A nanobody against the sulfur carrier TusA

The starting design was a nanobody that sat against the N-terminal segment and a neighbouring strand of tRNA 2-thiouridine synthesizing protein A (TusA, or SirA) from Nitrososphaerota. All structures and binding changes described here were predicted by computer, with nothing measured at the bench.

Target sequence: MNFFLKIDQSLDVKGLVCPIPVLKTKQFISKMESGQVLEISATDPASKEDIPAWANRVGHEIIEVKEEDNHLKFILRKK

Starting nanobody: QVQLQESGGGLVQPGSSLRLSCAASGFNFGLSAMAWVRQAPGKGPEWVSSITYNGRSAWYATSVKGRFSISRDNPSKTLYLQMNSLRPEDSAVYYCARQEFESSENEKPYRGQGTQVTVSS

Modelled complex:
């Protein structure tokens, strides 16, 4: 495992509101390979809780969360 | 401003244990993935271990897996490395760092001053 983790895919769900950010994330990640890393950009404040809660429930790994001025970024690894 | 301060190193005999600590400030520690990196004299940096922002998952270099355990305490903004069954090849300066990602964005890695671990009979 390298110190630098590659981000394999990015998903932009900025401007979308609950439940759409989680639904689009679920759909997008279903097409990815196990172990791949997804960066998700979101603006709905509900996503701060909703995306990690969904990921934890299904077994995906949230690596970190970044707070930007006007949005959130999630770094997620598919189980 | 980002500050990372490592501690807990020392001179120990092979087979000993040490627990390293890293005090963090100046960034949102509880949202950041963290790592330990070590550097022996005359060698480049070697990644040791990483942990997710919430501490639920960790991963390790093959050379330390099964002997080292990374953990974190987010309320106190502290990262830990428990090192068991120490070997002379573990001798190095150990640095606490934020996890790096391969990205086009320019994020400079932040490291502390390091803490010296010397394993010698």
């Amino acid at each position: 495992m390298n110190f630098f983790l590659k981000i394999d895919q990015s998903l932009d769900v900025k401007g979308l509101v609950c439940p759409i950010p989680v639904l689009k994330t679920k759909q997008f990640i279903s097409k990815m390979e196990s172990g791949q890393v997804l960066e998700i950009s979101a603006t709905d404040p509900a996503s701060k809780e909703d995306i990690p809660a969904w990921a934890n429930r299904v077994g995906h790994e949230i690596i970190e969360v970044k707070e930007e001025d006007n949005h959130l970024k999630f770094i997620l690894r598919k189980k | 401003q980002v500050q990372l301060q490592e501690s807990g190193g020392g001179l120990v005999q092979p087979g000993s244990s040490l627990r390293l600590s890293c005090a963090a400030s100046g960034f949102n520690f509880g949202l950041s993935a963290m790592a330990w990196v070590r550097q022996a004299p005359g060698k480049g940096p070697e990644w040791v271990s990483s942990i997710t922002y919430n501490g639920r998952s960790a991963w390790y270099a093959t050379s330390v897996k099964g002997r080292f355990s990374i953990s974190r305490d987010n309320p106190s903004k502290t990262l830990y490395l428990q090192m068991n069954s120490l070997r002379p090849e573990d001798s190095a300066v150990y640095y606490c760092a934020r996890q790096e990602f391969e990205s086009s964005e320019n994020e400079k890695p932040y490291r502390g001053q390091g803490t010296q671990v010397t394993v010698s009979s």

Residues are numbered sequentially along each chain, without an antibody scheme. In the binder's first two binding loops, CDR1 and CDR2, Leu31 and Tyr53 made backbone hydrogen bonds with Val65 and Ile63 of the target strand. The third loop, CDR3, ran beside target Phe3, Phe4 and Leu5. The ring of target Phe3 rested against binder Ala35, Val37, Trp47 and Ala97.

The first design carried p.Phe101Tyr + p.Glu102Tyr in CDR3, and computed binding was essentially unchanged. Binder Tyr101 gained a hydrogen bond to target Glu64 but lost the phenylalanine's contact with target Ile63, while Tyr102 newly reached target Met1 and Lys6. Packing lost elsewhere, around target Met1 and Ile63, may have offset these gains. Neither substitution was kept.

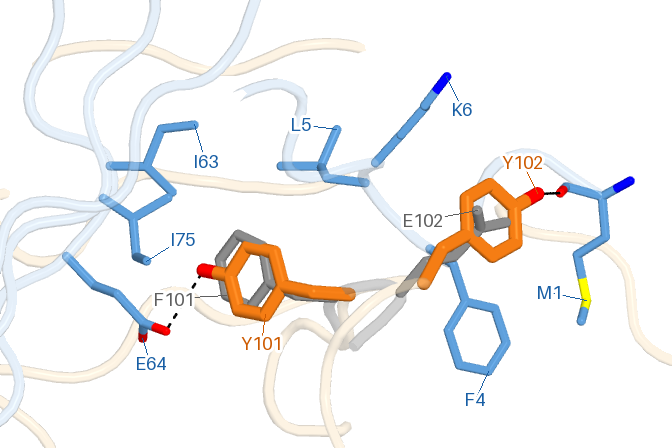
Substitutions p.Phe101Tyr + p.Glu102Tyr near target Met1, Lys6, Ile63 and Glu64, with old side chains gray, new ones orange and target residues blue. Here and below, any dashes link polar atoms that lie close in one sampled model; the text goes by what most predictions agree on, which may be fewer bonds.

With p.Glu100Ile + p.Phe101Ile, also in CDR3, the modelled interface improved. Binder Ile100 lay against target Phe3 and Phe4 as the glutamate had, and added a backbone hydrogen bond with Phe3. Ile101 retained target Leu5, Ile7, Glu64 and Ile75 as neighbours but lost Ile63. A nonpolar side chain plausibly suited the aromatic rings better than a carboxylate, although the two effects could not be separated. This became the best design so far.

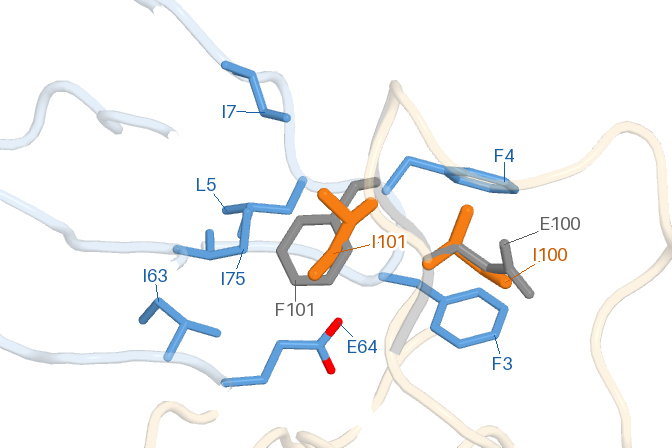
Substitutions p.Glu100Ile + p.Phe101Ile with target Phe3, Phe4, Leu5, Ile7 and Ile75.

Adding p.Leu31Trp + p.Ala35Trp + p.Gln99Tyr was predicted to destabilize the complex severely. In CDR1, Leu31 had touched target Val65 and Glu67, and Ala35 had touched target Phe3. In CDR3, Gln99 had hydrogen-bonded to the backbone of target Asn2 and Phe3. The variant could not be placed reliably, perhaps because the larger rings crowded these sites, and it was dropped.

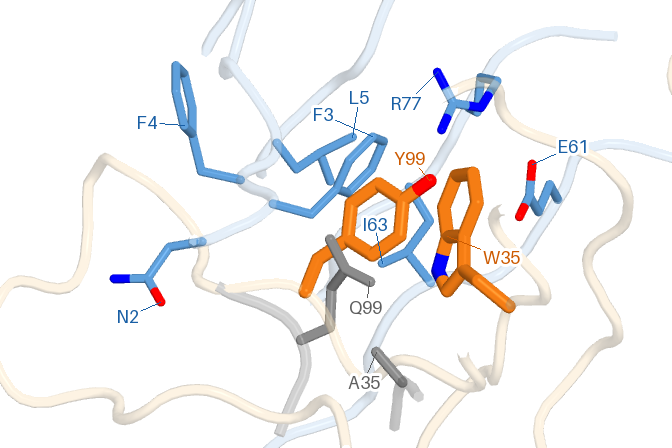
Substitutions p.Ala35Trp + p.Gln99Tyr with target Asn2, Phe3, Leu5 and Ile63.

The combination p.Tyr53Ile + p.Arg98Tyr + p.Gln99Tyr sent computed binding far down. Binder Tyr53 had covered target Ile62, Glu64 and Val65, whereas Arg98 in CDR3 only grazed target Phe3. No dependable arrangement emerged, and losing either the ring at 53 or the amide at 99 could have contributed.

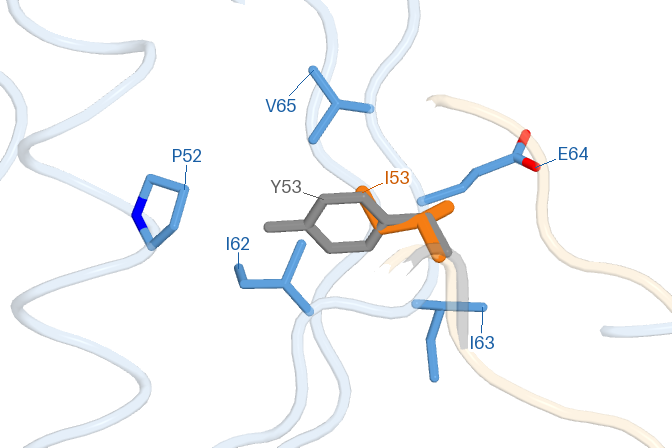
Substitution p.Tyr53Ile, laid onto the earlier pose, beside target Pro52 and Ile62 to Val65.

A single CDR1 substitution, p.Ser32Glu, was expected to hurt greatly. The binder's serine had made only marginal contact with target Glu64, and the glutamate brought a second negative charge close to it. Repulsion between the carboxylates was the likely cause, and the serine stayed.

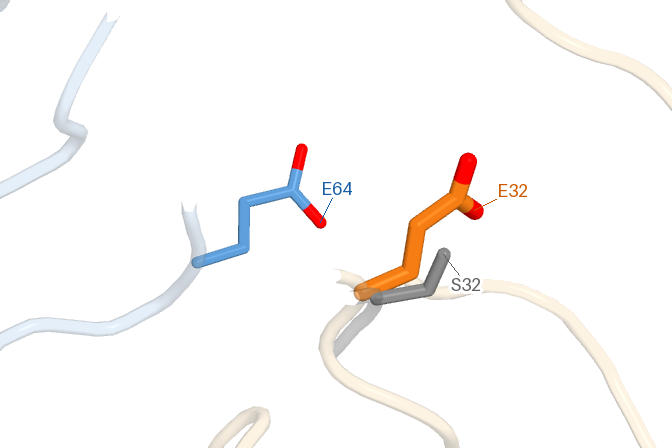
Substitution p.Ser32Glu beside target Glu64.

Next came p.Thr52Ser + p.Ser57Asn + p.Ser103Arg, and computed binding went up. In CDR2, Ser52 preserved the threonine's contact with target Ile63, and Asn57 stayed against target Glu61 without the former hydrogen bond. In CDR3, Arg103 gave up the serine's hydrogen bond to target Glu39 and found no lasting partner. Binder Arg56 gained packing against target Asn56, but the contacts offered no clear explanation for the improvement. All three substitutions joined the best design so far.

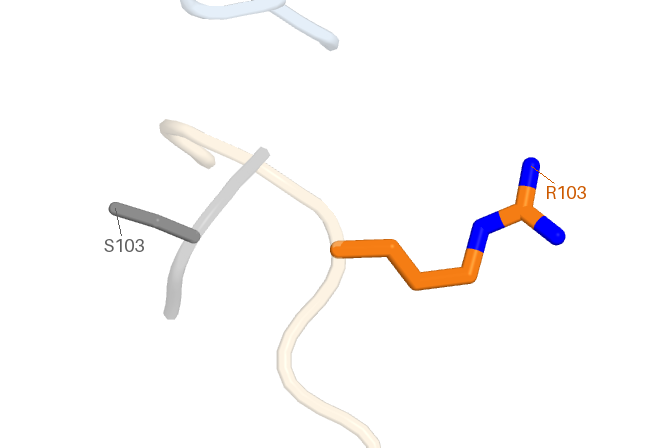
Substitution p.Ser103Arg, with the old binder laid onto the new pose and no target residue near enough to draw.

Under p.Ser32Leu + p.Arg98Trp + p.Ile100Val, the modelled interface deteriorated sharply. Binder Ser32 and Arg98 had been at the fringe of the contact, while Ile100 had rested on target Phe3 and Phe4. With the variant's placement uncertain, the cost of added bulk could not be distinguished from that of shortening residue 100.

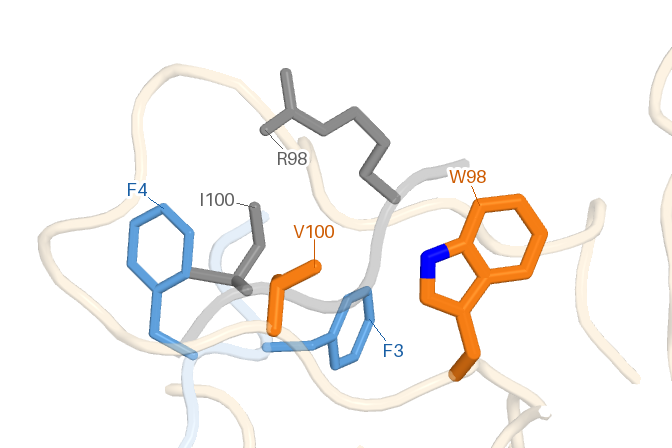
Substitutions p.Arg98Trp + p.Ile100Val with target Phe3 and Phe4.

The design with p.Leu31Asn + p.Arg56Leu + p.Gln99Leu was predicted to destabilize the complex greatly. It replaced a nonpolar contact with target Val65, the arginine beside target Asn56, and the amide that bonded to the target's N-terminal backbone. A leucine side chain cannot make such bonds, but no trustworthy structure showed which loss mattered.

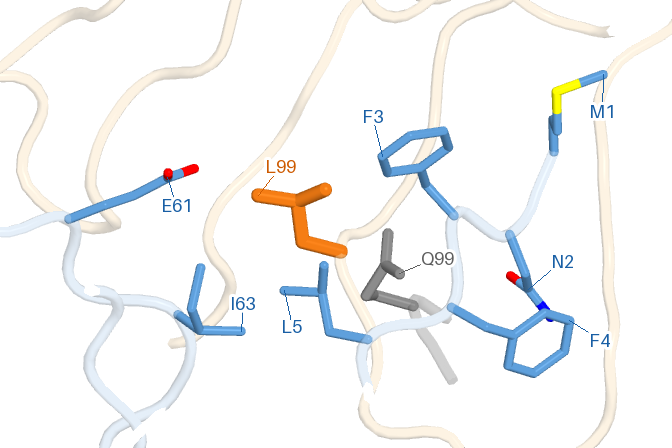
Substitution p.Gln99Leu with target Met1 to Leu5, Glu61 and Ile63.

After p.Arg56Lys + p.Ile100Glu, computed binding fell steeply. Binder Lys56 scarcely reached target Asn56, against which the arginine had packed. Glu100 kept the isoleucine's backbone bonds and neighbours, but returned a charge to the rings of target Phe3 and Phe4. That fitted a preference for isoleucine there, although the lysine may have shared the blame.

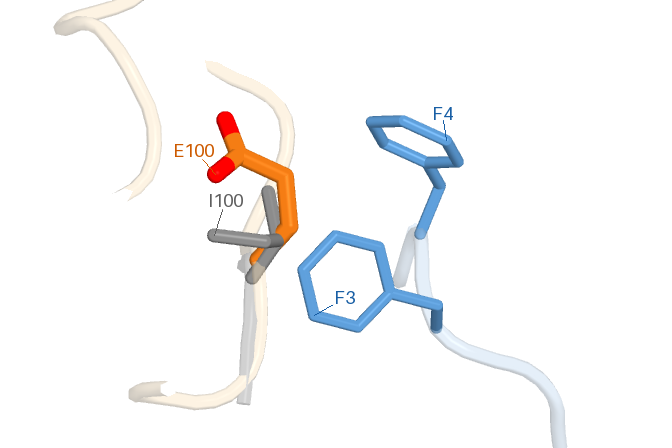
Substitution p.Ile100Glu against target Phe3 and Phe4.

In CDR2, p.Trp59Ser alone was expected to hurt badly. The binder's tryptophan had spanned target Met1, Glu61 and Ile63, linking the N-terminus to the strand. Serine was presumably too small to cover that surface, and the nanobody no longer took up a well-defined position.

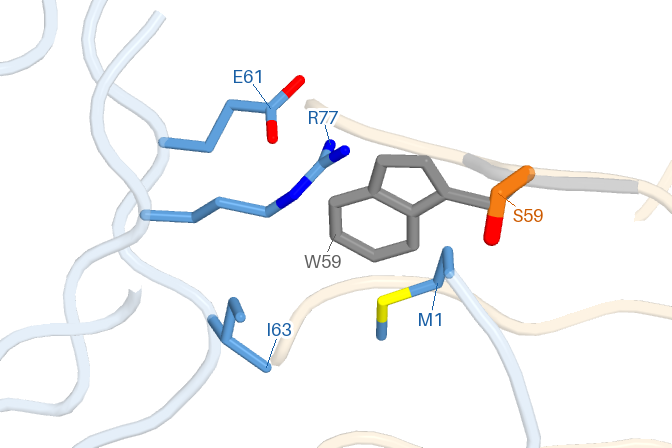
Substitution p.Trp59Ser, laid onto the earlier pose, with target Met1, Glu61, Ile63 and Arg77.

The CDR3 pair p.Ala97Met + p.Glu102Tyr made the modelled interface much worse. Binder Tyr102 kept the backbone bond to target Leu5, added one to Ile7 and lay along Phe4, Leu5 and Lys6. Binder Met97, however, lost the alanine's steady contact with target Phe3. Since Tyr102 had appeared in a neutral design earlier, the bulky methionine was the likelier cause, though it was not tested alone.

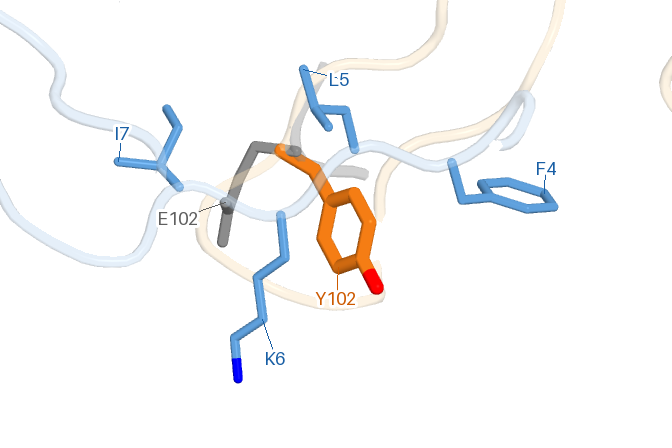
Substitution p.Glu102Tyr along target Phe4, Leu5, Lys6 and Ile7.

With p.Asn57Ser + p.Ile100Thr, computed binding dropped a long way. Binder Asn57 had touched target Glu61, and threonine introduced a hydroxyl where Ile100 had met target Phe3 and Phe4. A poorer nonpolar match was plausible, but the modelled complex was too uncertain to confirm it.

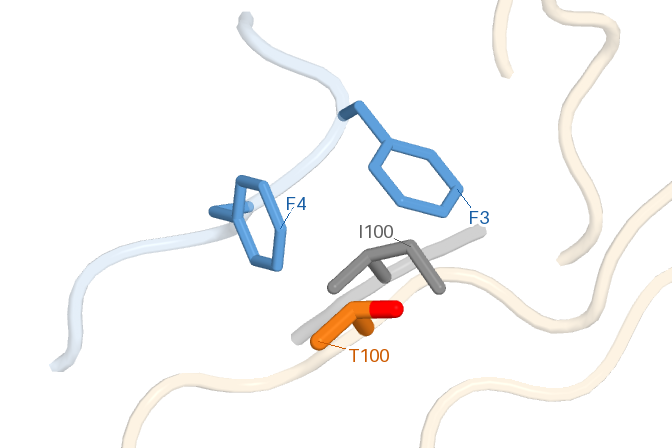
Substitution p.Ile100Thr with target Phe3 and Phe4.

Introducing p.Arg98His + p.Ile100Met was predicted to be strongly destabilizing. Binder Arg98 had hardly met target Phe3, though it may have supported CDR3 itself. Methionine kept position 100 nonpolar but lacked isoleucine's branched shape. No reliable binding geometry remained to decide between these explanations.

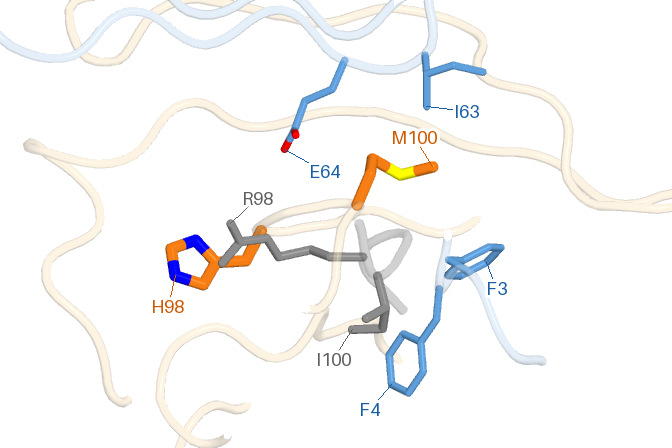
Substitutions p.Arg98His + p.Ile100Met with target Phe3, Phe4, Ile63 and Glu64.

For p.Trp59Asn + p.Ile100Leu, the modelled interface deteriorated drastically, leaving the binder's position unresolved. Removing the binder's indole from target Met1, Glu61 and Ile63 had already been costly by itself, so this design said little about leucine at 100.

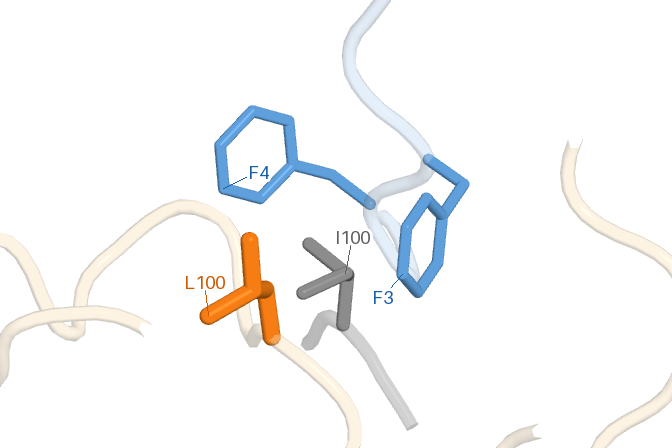
Substitution p.Ile100Leu beside target Phe3 and Phe4.

Tried on its own, p.Gln99Tyr lowered computed binding greatly. The binder's glutamine had nestled against target Met1 and Phe3 while bonding to the backbone of Asn2 and Phe3. A rigid ring probably could not reproduce that fit, and no convincing placement was found. This substitution could have sufficed to spoil both earlier combinations containing it.

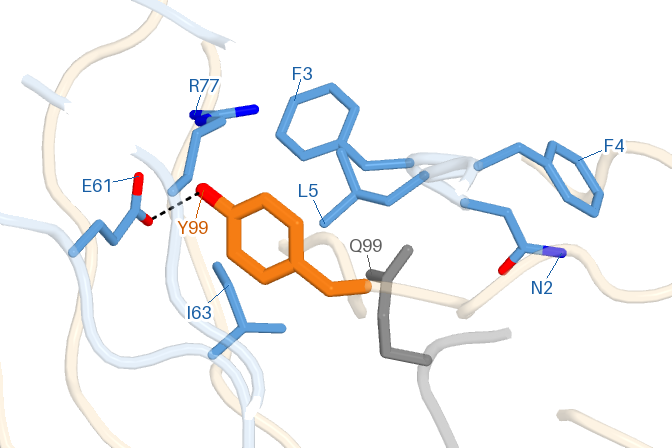
Substitution p.Gln99Tyr with target Asn2 to Leu5, Glu61 and Ile63.

In CDR1, p.Ser32Lys was predicted to stabilize the complex. Where the binder's serine had only brushed target Glu64, lysine packed against it and formed a salt bridge. Together with the opposite result for glutamate, this pointed to charge complementarity as the reason. Lys32 was carried into the best design so far.

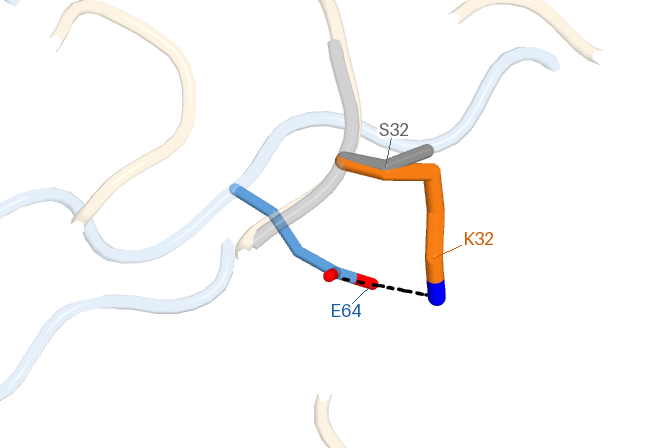
Substitution p.Ser32Lys beside target Glu64.

The CDR2 pair p.Ser50Gly + p.Tyr53Phe was expected to hurt severely. Binder Phe53 retained the tyrosine's contacts with target Ile62 to Val65, and Gly50 lost only a glancing contact with target Met1. These small differences did not explain so large an effect, although glycine may have loosened the binder's backbone.

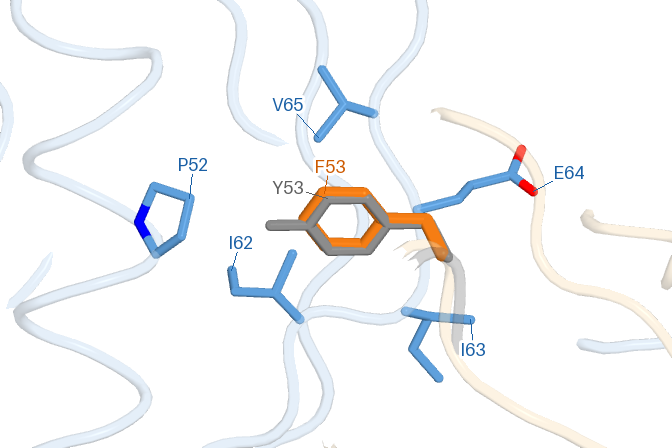
Substitution p.Tyr53Phe with target Pro52 and Ile62 to Val65.

With p.Gln99Asn in CDR3, computed binding went down sharply. Asparagine kept the amide but was one methylene shorter, and the binder could not be positioned with confidence. Alongside the tyrosine and leucine designs, this suggested that bonding to the backbone of target Asn2 and Phe3 needed both glutamine's amide and its reach.

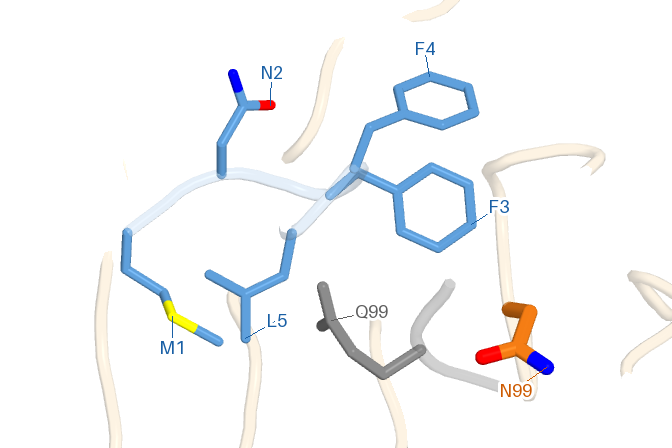
Substitution p.Gln99Asn, laid onto the earlier pose, with target Met1 to Leu5.

The best design overall carried p.Ser32Lys + p.Thr52Ser + p.Ser57Asn + p.Glu100Ile + p.Phe101Ile + p.Ser103Arg. Its computed binding was far above that of the starting design, and its interface was predicted with confidence.

Final nanobody: QVQLQESGGGLVQPGSSLRLSCAASGFNFGLKAMAWVRQAPGKGPEWVSSISYNGRNAWYATSVKGRFSISRDNPSKTLYLQMNSLRPEDSAVYYCARQIIERSENEKPYRGQGTQVTVSS

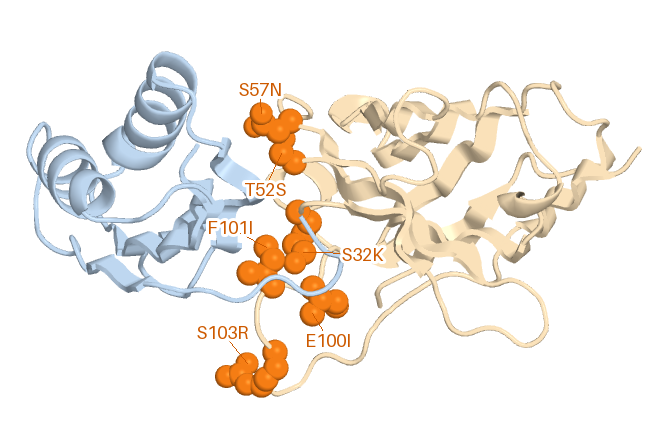
The final complex, with the target pale blue, the binder pale orange and side chains that differ from the start as orange spheres.

The predictions favored a binder that held both the N-terminal segment and the strand of TusA through backbone hydrogen bonds, made by binder residues 100 and 102 at the former and 31, 33 and 53 at the latter. Around target Phe3, they favored glutamine at binder position 99, with small Ala35 and Ala97 beside Val37 and Trp47. Isoleucines at binder positions 100 and 101 suited target Phe3, Phe4, Leu5 and Ile7, although neither was tested alone. Along the strand, the clearest preferences were for a positive charge at binder position 32, facing target Glu64, and a broad aromatic side chain at 59, with binder Leu31, Tyr53 and Arg56 retained.

Single substitutions argued against an acid at binder position 32, a small polar residue at 59, and a shorter or aromatic side chain at 99. With less certainty, because the evidence came from combinations, the predictions also disfavored bulk at 35 and 97, glycine at 50, and replacement of Tyr53, Arg98 or Ile100, even by chemically similar residues.